The target is a PilZ domain-containing protein from Alphaproteobacteria.

Target sequence: MTNNRTFVRIQTGGRISTTGKIFADSRSPTIDCTVIDLSARGACLDVHGTVEIPKRFTFLHGGLKKSCRILWQKGRRIGVSF

Starting nanobody, numbered sequentially along the chain: EVKLVESGGGLVQPGGSLRLSCAASGFTFSGYVDGWYRQTPGKQRDLVADILNDGNTDYGDSVKGRFTISRDNTKNTVYLQMNSLKPEDTAVYYCARIGFEREKFYEYWGQGTQVTVSS

A model of the two together, with the target as the first chain:
Amino acid sequence: MTNNRTFVRIQTGGRISTTGKIFADSRSPTIDCTVIDLSARGACLDVHGTVEIPKRFTFLHGGLKKSCRILWQKGRRIGVSF
Amino acid sequence: EVKLVESGGGLVQPGGSLRLSCAASGFTFSGYVDGWYRQTPGKQRDLVADILNDGNTDYGDSVKGRFTISRDNTKNTVYLQMNSLKPEDTAVYYCARIGFEREKFYEYWGQGTQVTVSS
Repeated sequence: MTNNRTFVRIQTGGRISTTGKIFADSRSPTIDCTVIDLSARGACLDVHGTVEIPKRFTFLHGGLKKSCRILWQKGRRIGVSF
Repeated sequence: EVKLVESGGGLVQPGGSLRLSCAASGFTFSGYVDGWYRQTPGKQRDLVADILNDGNTDYGDSVKGRFTISRDNTKNTVYLQMNSLKPEDTAVYYCARIGFEREKFYEYWGQGTQVTVSS
């Protein structure tokens, strides 16, 4: 065990929703997503459909809005920072 | 094992400059952002600046124009150049690497380095 590292991770439990929406453009419908992993500072999202997601977008989850930037993408999965 | 090693904090007069460094090692992240955060007693850590793998940067409003974040990929080191320092910049500054491994989100934080701007 080392003193130079802090690990913080929020797991889904109880009442945390696994569904979310992506707001990419005010002129387009929101895009559905599933929350694969979530923390205070980021998330892994499974994006439904085949639409392109901009580098910066708004993530809607649990009645709250979060500004996001994409850190990586693999297939339908994106990792985002808030 | 993963490590973040911070350096460069200290005492400086208003108007002065400091350069903070954060050396990262042992990480296997698929994608990540490096950043500097600061905390004063009784408050949460606030974003000061961050930089993504692609060089895209963000800054807190109170430091924009005075602070510059950069990364040297050959040394896996992130820097915060702090110019025109003010007493309100006094805080503990933390380096963080935040990213993904196998679709899971992880945060790693340094130990913090004190910056004191004495009026």

All structures and outcomes here are computed rather than measured, with each effect judged by comparing predicted interfaces.

G31S, in the binder's CDR1, is a predicted loss for binding against the starting design, our initial reference. Serine adds a small polar side chain, but neither design docks convincingly, so contacts cannot explain the loss.

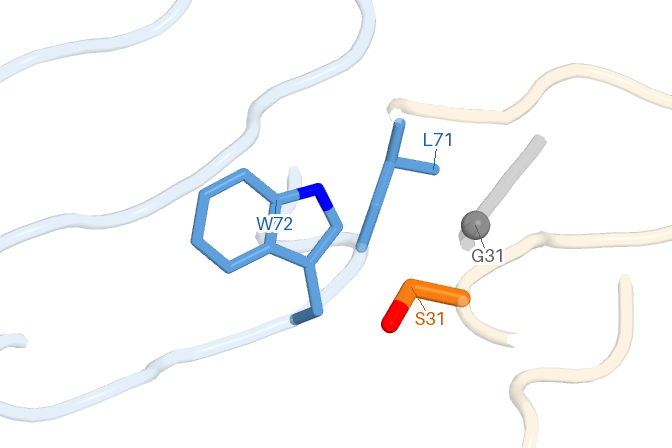
G31S near target Leu71 and Trp72, with the old side chain gray, the new one orange and target residues blue. Only one of the repeated predictions is pictured each time, with dashes for its possible hydrogen bonds; the description keeps to bonds found in a majority of the models.

The CDR3 variant F100V gives a predicted drop in affinity. An aromatic ring shrinks to a small branched group, so lost hydrophobic surface may be the cause, though both poses are uncertain.

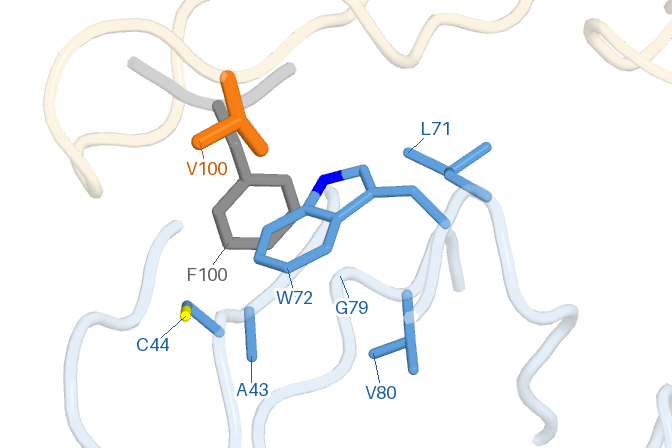
F100V with target Ala43, Cys44, Leu71, Trp72, Gly79 and Val80.

The expected consequence of K104Q, also in CDR3, is weakened binding. Glutamine stays polar but gives up the positive charge. With no reliable placement, I cannot say why that hurts.

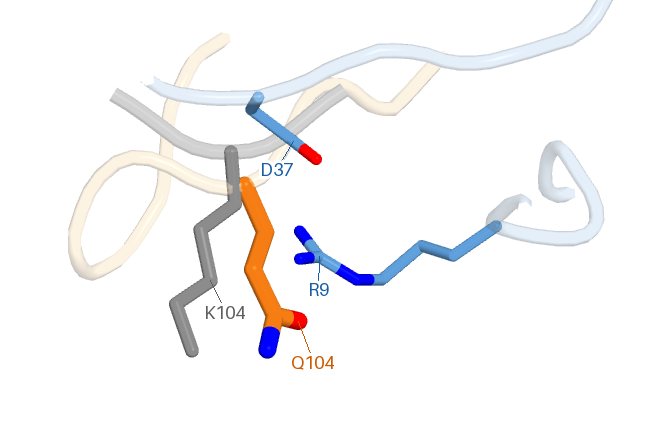
K104Q with target Arg9 and Asp37.

In terms of modelled binding, F100W with E103L is a step backward from the reference. CDR3 gains a larger ring and trades an acid for a hydrophobe. The docking remains unresolved, and neither swap can be blamed alone.

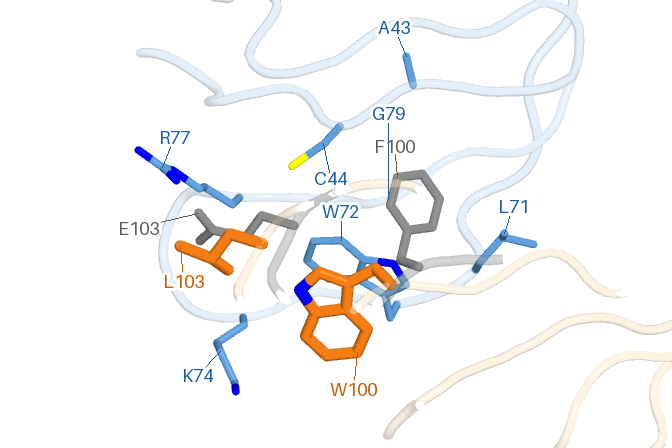
F100W and E103L with target residues including Cys44, Leu71, Trp72 and Arg77.

As for the CDR2 variant D54T, it is predicted to bind the target worse. Threonine removes a negative charge, which may matter, but there are no trustworthy contacts to check that against.

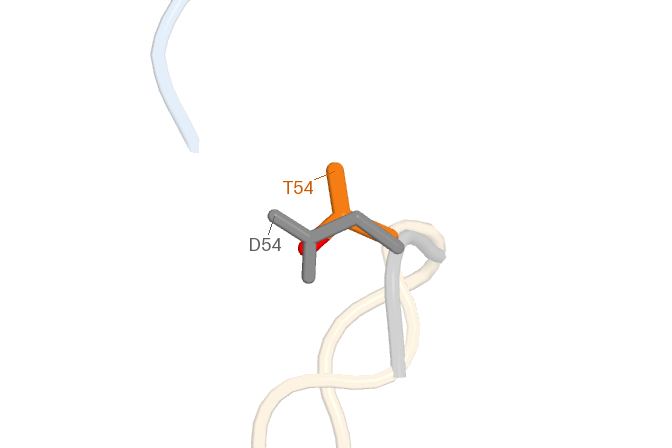
D54T, with the old binder laid onto the new pose and no target residue close enough to draw.

Against the reference, the Y106W variant loses on predicted affinity. This CDR3 side chain stays aromatic but grows and sheds its hydroxyl. The complex is still too poorly defined to offer a reason.

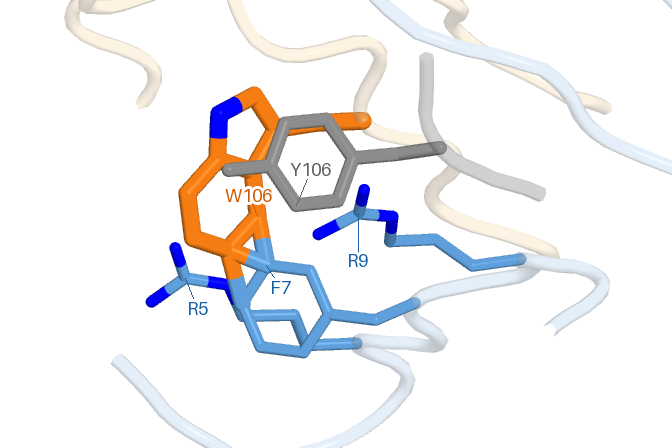
Y106W with target Arg5, Phe7 and Arg9.

R102G, in CDR3, is a predicted gain for binding and becomes the reference. The nanobody now takes a well-defined pose, with its Gly102 just grazing target Trp72. This face of the target is rich in arginine, so removing a bulky positive side chain plausibly relieves repulsion. Glycine may also let the loop bend more easily.

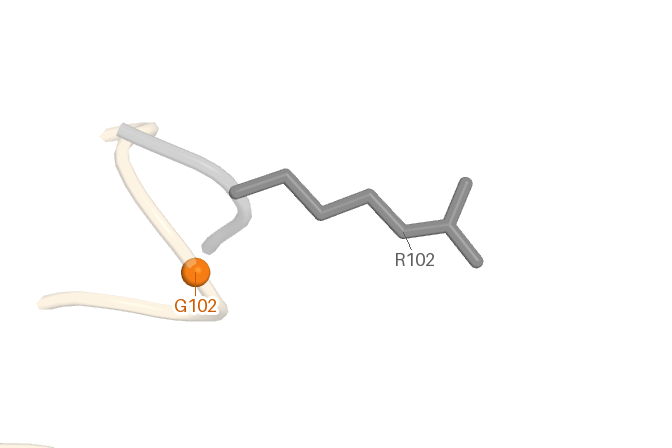
R102G, with no target residue close enough to draw.

On that background, Y106E leads to a computed loss of affinity. Neither residue holds a steady target contact at this CDR3 position, but nearby binder Tyr108 loses its hydrogen bond and packing with target Arg5. Since tryptophan also fares worse, tyrosine may have the size and shape to support this stretch of loop.

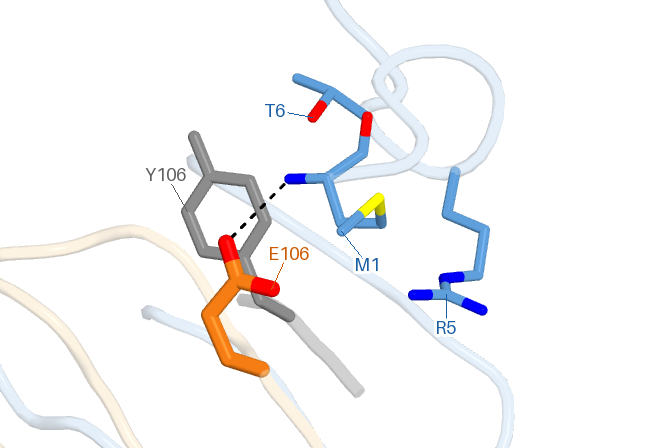
Y106E with target Met1, Arg5 and Thr6.

The predicted consequence of E107N is greatly weakened binding. In the reference, CDR3's Glu107 lies against target Arg41 and forms a salt bridge with it. Asparagine is shorter and neutral, probably unable to replace that pairing, and the pose becomes uncertain.

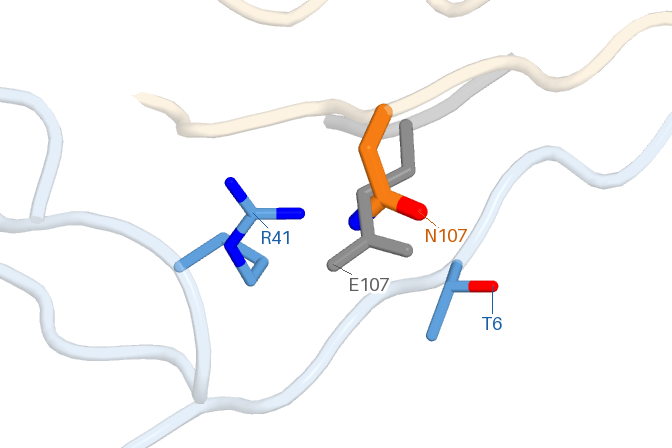
E107N with target Thr6 and Arg41.

For modelled binding, Y32M with L52N is a long step backward. Before the swaps, Tyr32 in CDR1 only brushes target Leu71, while Leu52 in CDR2 rests against target Arg69 and Leu71. Afterward there is no dependable docking. I suspect the polar asparagine in a hydrophobic contact, but the two effects are not separated.

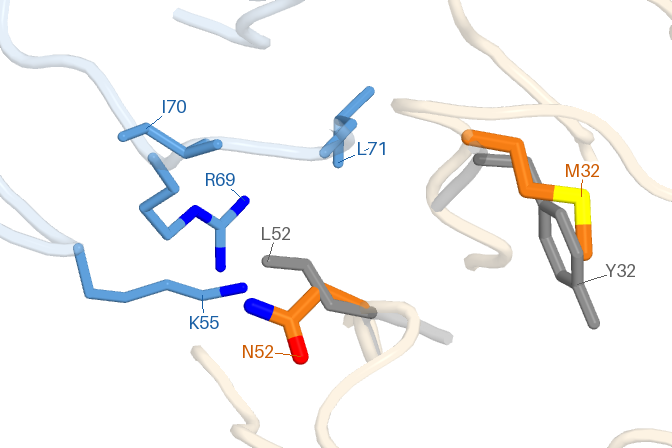
L52N and Y32M, laid onto the earlier design's pose, with target Lys55, Arg69, Ile70 and Leu71.

The D58G variant is expected to bind the target far worse. Asp58 in CDR2 forms salt bridges with target Arg56 and Arg69. Glycine offers neither arginine a charged partner, and the binder loses its clear placement, suggesting that this acid is an anchor.

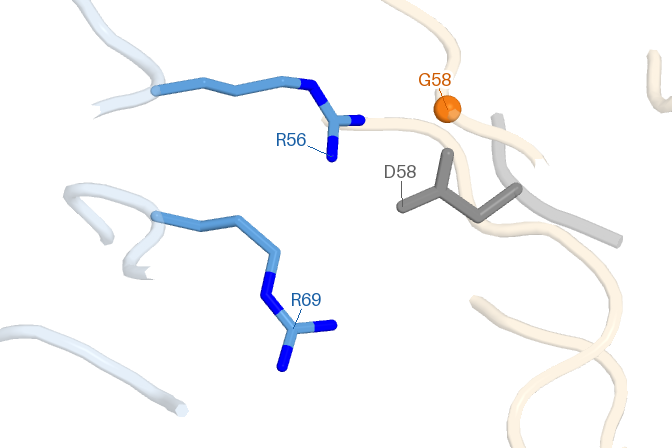
D58G with target Arg56 and Arg69.

Against the reference, D54N loses heavily on predicted affinity. Binder Asp54 makes a salt bridge with target Lys55, whereas the variant has no settled pose. Asparagine keeps nearly the same shape, which points to the charge as what matters and fits the earlier loss with threonine.

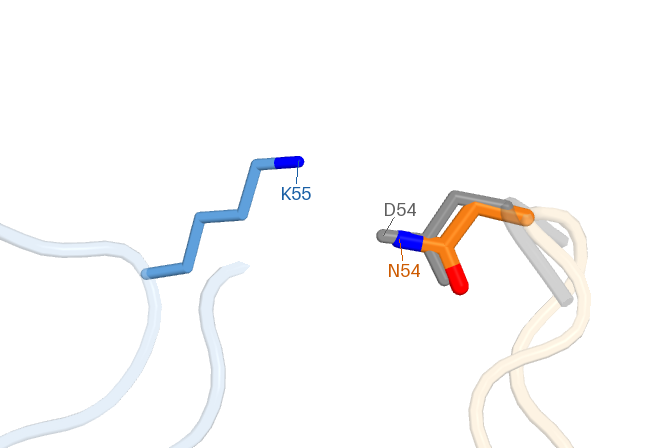
D54N with target Lys55.

I98V, in CDR3, is predicted to be binding-neutral, so the reference keeps isoleucine. Binder Ile98 sits against target Arg41, which the smaller valine scarcely reaches, while binder Val33 picks up packing with target Leu71. The two changes may offset each other.

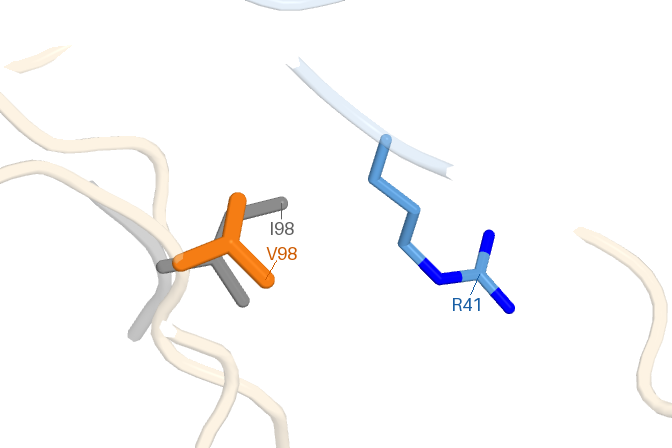
I98V with target Arg41.

Variant E103D brings a large predicted loss of affinity. Glu103 in CDR3 lies along target Cys44 and Trp72 and forms a salt bridge with target Arg77. Aspartate keeps the charge but is one methylene shorter, and the docking turns unreliable. Reach appears to be essential here.

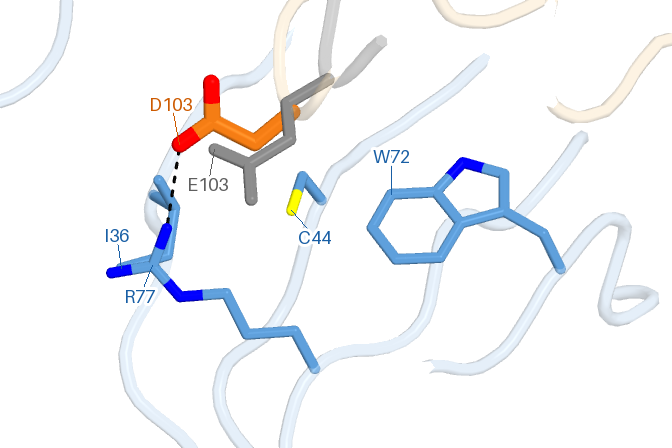
E103D with target Ile36, Cys44, Trp72 and Arg77.

The computed consequence of G31Y with D54L is weakened binding. In the reference, binder Gly31 lightly touches target Leu71 and Trp72, and binder Asp54 pairs with target Lys55. The variant cannot be placed with confidence. Losing the acid again fits the result, though the tyrosine's share is unknown, and contacts do not explain why the drop is smaller than for D54N.

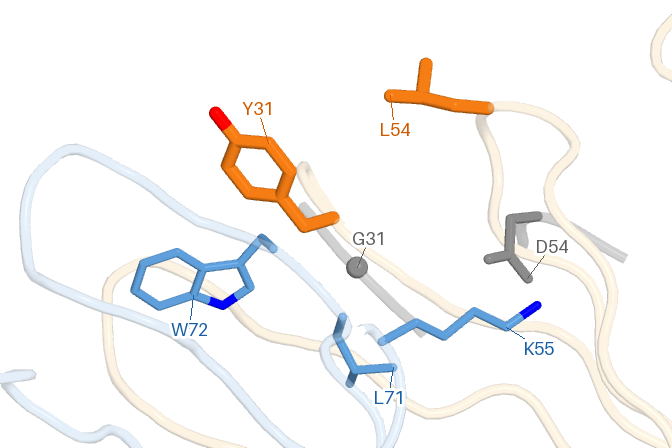
G31Y and D54L with target Lys55, Leu71 and Trp72.

In terms of predicted binding, E107S falls far behind the reference. Serine cannot reproduce the glutamate's salt bridge to target Arg41 and offers little surface to pack, and the pose is again ill-defined. Together with the asparagine result, this argues that polarity alone is not enough at this position.

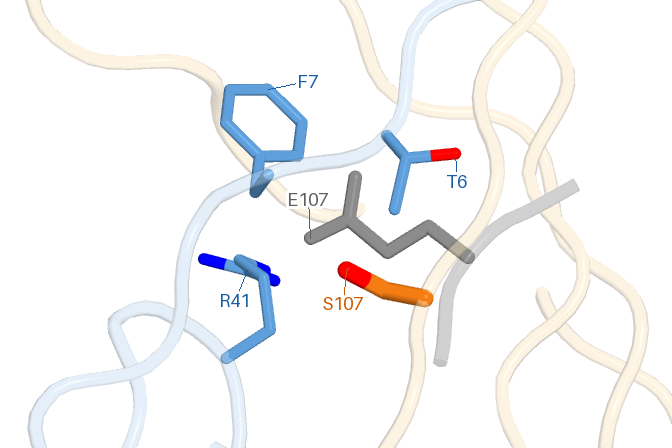
E107S with target Thr6, Phe7 and Arg41.

With L52Y, the nanobody is modelled to bind much worse. Leucine's fit against target Arg69 and Leu71 gives way to an uncertain pose. Tyrosine is bulkier and carries a hydroxyl, so the site seems to prefer a medium aliphatic side chain, consistent with the loss in the pair containing L52N.

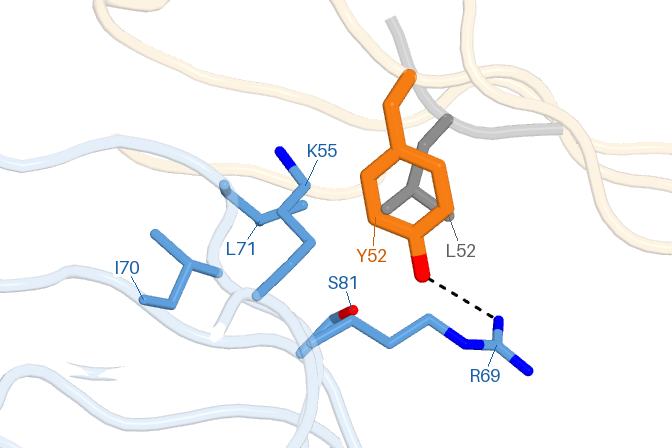
L52Y with target Lys55, Arg69, Ile70, Leu71 and Ser81.

Against the reference, the variant carrying N56D and E101Q wins on predicted affinity, and both swaps are carried forward. In CDR2, Asn56 only skims target Lys55 and Arg56, whereas Asp56 forms salt bridges with target Arg56 and Arg69. Position 101 in CDR3 has no lasting target contact before or after.

Elsewhere, binder Asp58 gains packing against target Arg69, and binder Lys104 no longer sits near the like charge of target Arg9. Binder Phe105 loses its packing with target Ser39, and binder Tyr108 its hydrogen bond to target Arg5. The new salt bridges are a plausible source of the gain, but neither swap is tested alone.

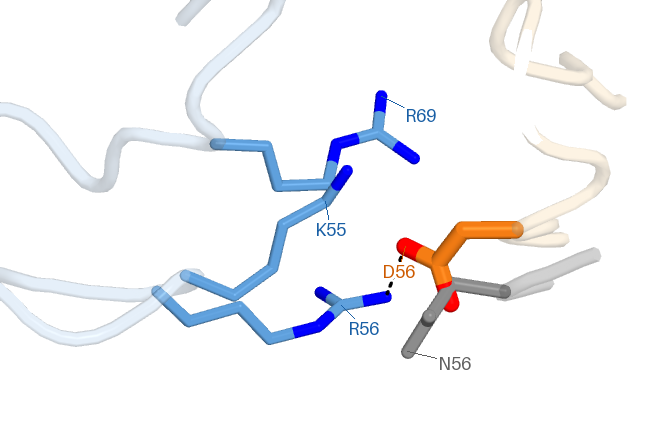
N56D with target Lys55, Arg56 and Arg69.

I98L is a predicted gain for binding over this new reference and is kept. Leucine touches target Arg41 more lightly than isoleucine does, so the benefit is probably indirect. Binder Phe100 adds packing against target Val80, and binder Lys104 against target Arg9, although that brings their positive charges together again. Binder Phe105 loses a backbone hydrogen bond to target Asp37. Valine also loosens the Arg41 contact without a gain, so I infer that removing the branch next to the backbone lets CDR3 settle differently.

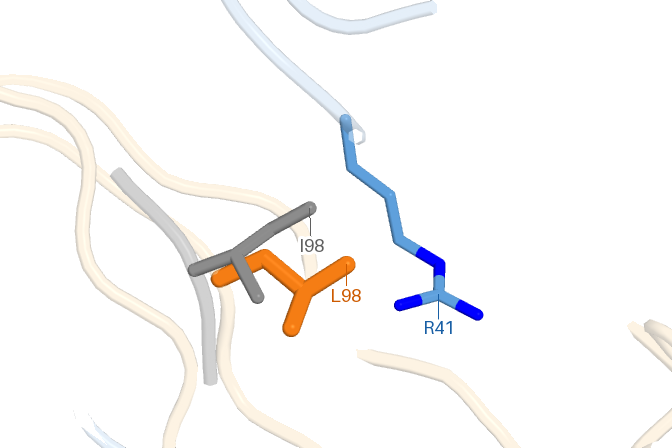
I98L with target Arg41.

The best design overall therefore carries N56D, I98L, E101Q and R102G. Its interface is confidently modelled, and it is predicted to bind far better than the start.

Final sequence: EVKLVESGGGLVQPGGSLRLSCAASGFTFSGYVDGWYRQTPGKQRDLVADILNDGDTDYGDSVKGRFTISRDNTKNTVYLQMNSLKPEDTAVYYCARLGFQGEKFYEYWGQGTQVTVSS

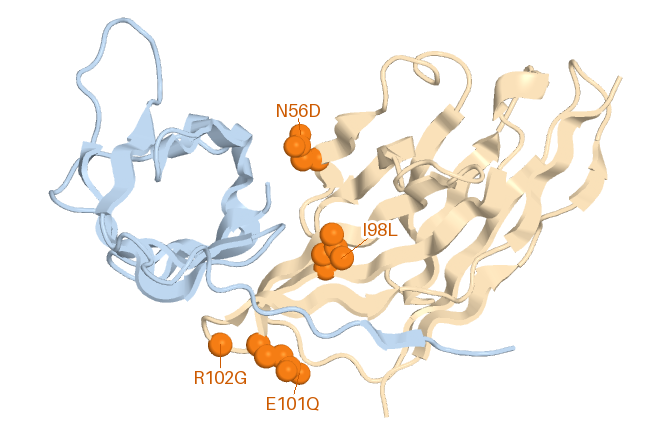
The whole final complex, with the target pale blue, the binder pale orange and side chains that differ from the start as orange spheres.

What the predictions favor against this target is a set of well-placed acids around a hydrophobic center. In CDR2, Asp54 pairs with target Lys55, Asp56 and Asp58 with target Arg56 and Arg69, and Asp50 with target Arg69. In CDR3, Glu103 needs its full length, apparently to reach target Arg77, and Glu107 supplies the charge opposite target Arg41.

For packing, the predictions favor leucine at binder position 52, against target Arg69 and Leu71, and phenylalanine at 100, which in the final model covers target Ala43, Cys44, Leu71, Trp72, Gly79 and Val80. Tyrosine is preferred at binder position 106, where it ends up against target Phe7. Binder Phe105 and framework Trp109 add packing against target Arg41, and binder Tyr108 against target Arg5, though no variant tests them. Leucine at 98 and glycine at 102 touch the target little and may help by shaping CDR3.

The changes to avoid in the binder are neutralizing the acids at 54, 58 or 107, shortening Glu103, putting a bulky ring or probably a polar group at 52, and placing arginine at 102 near this already positive surface.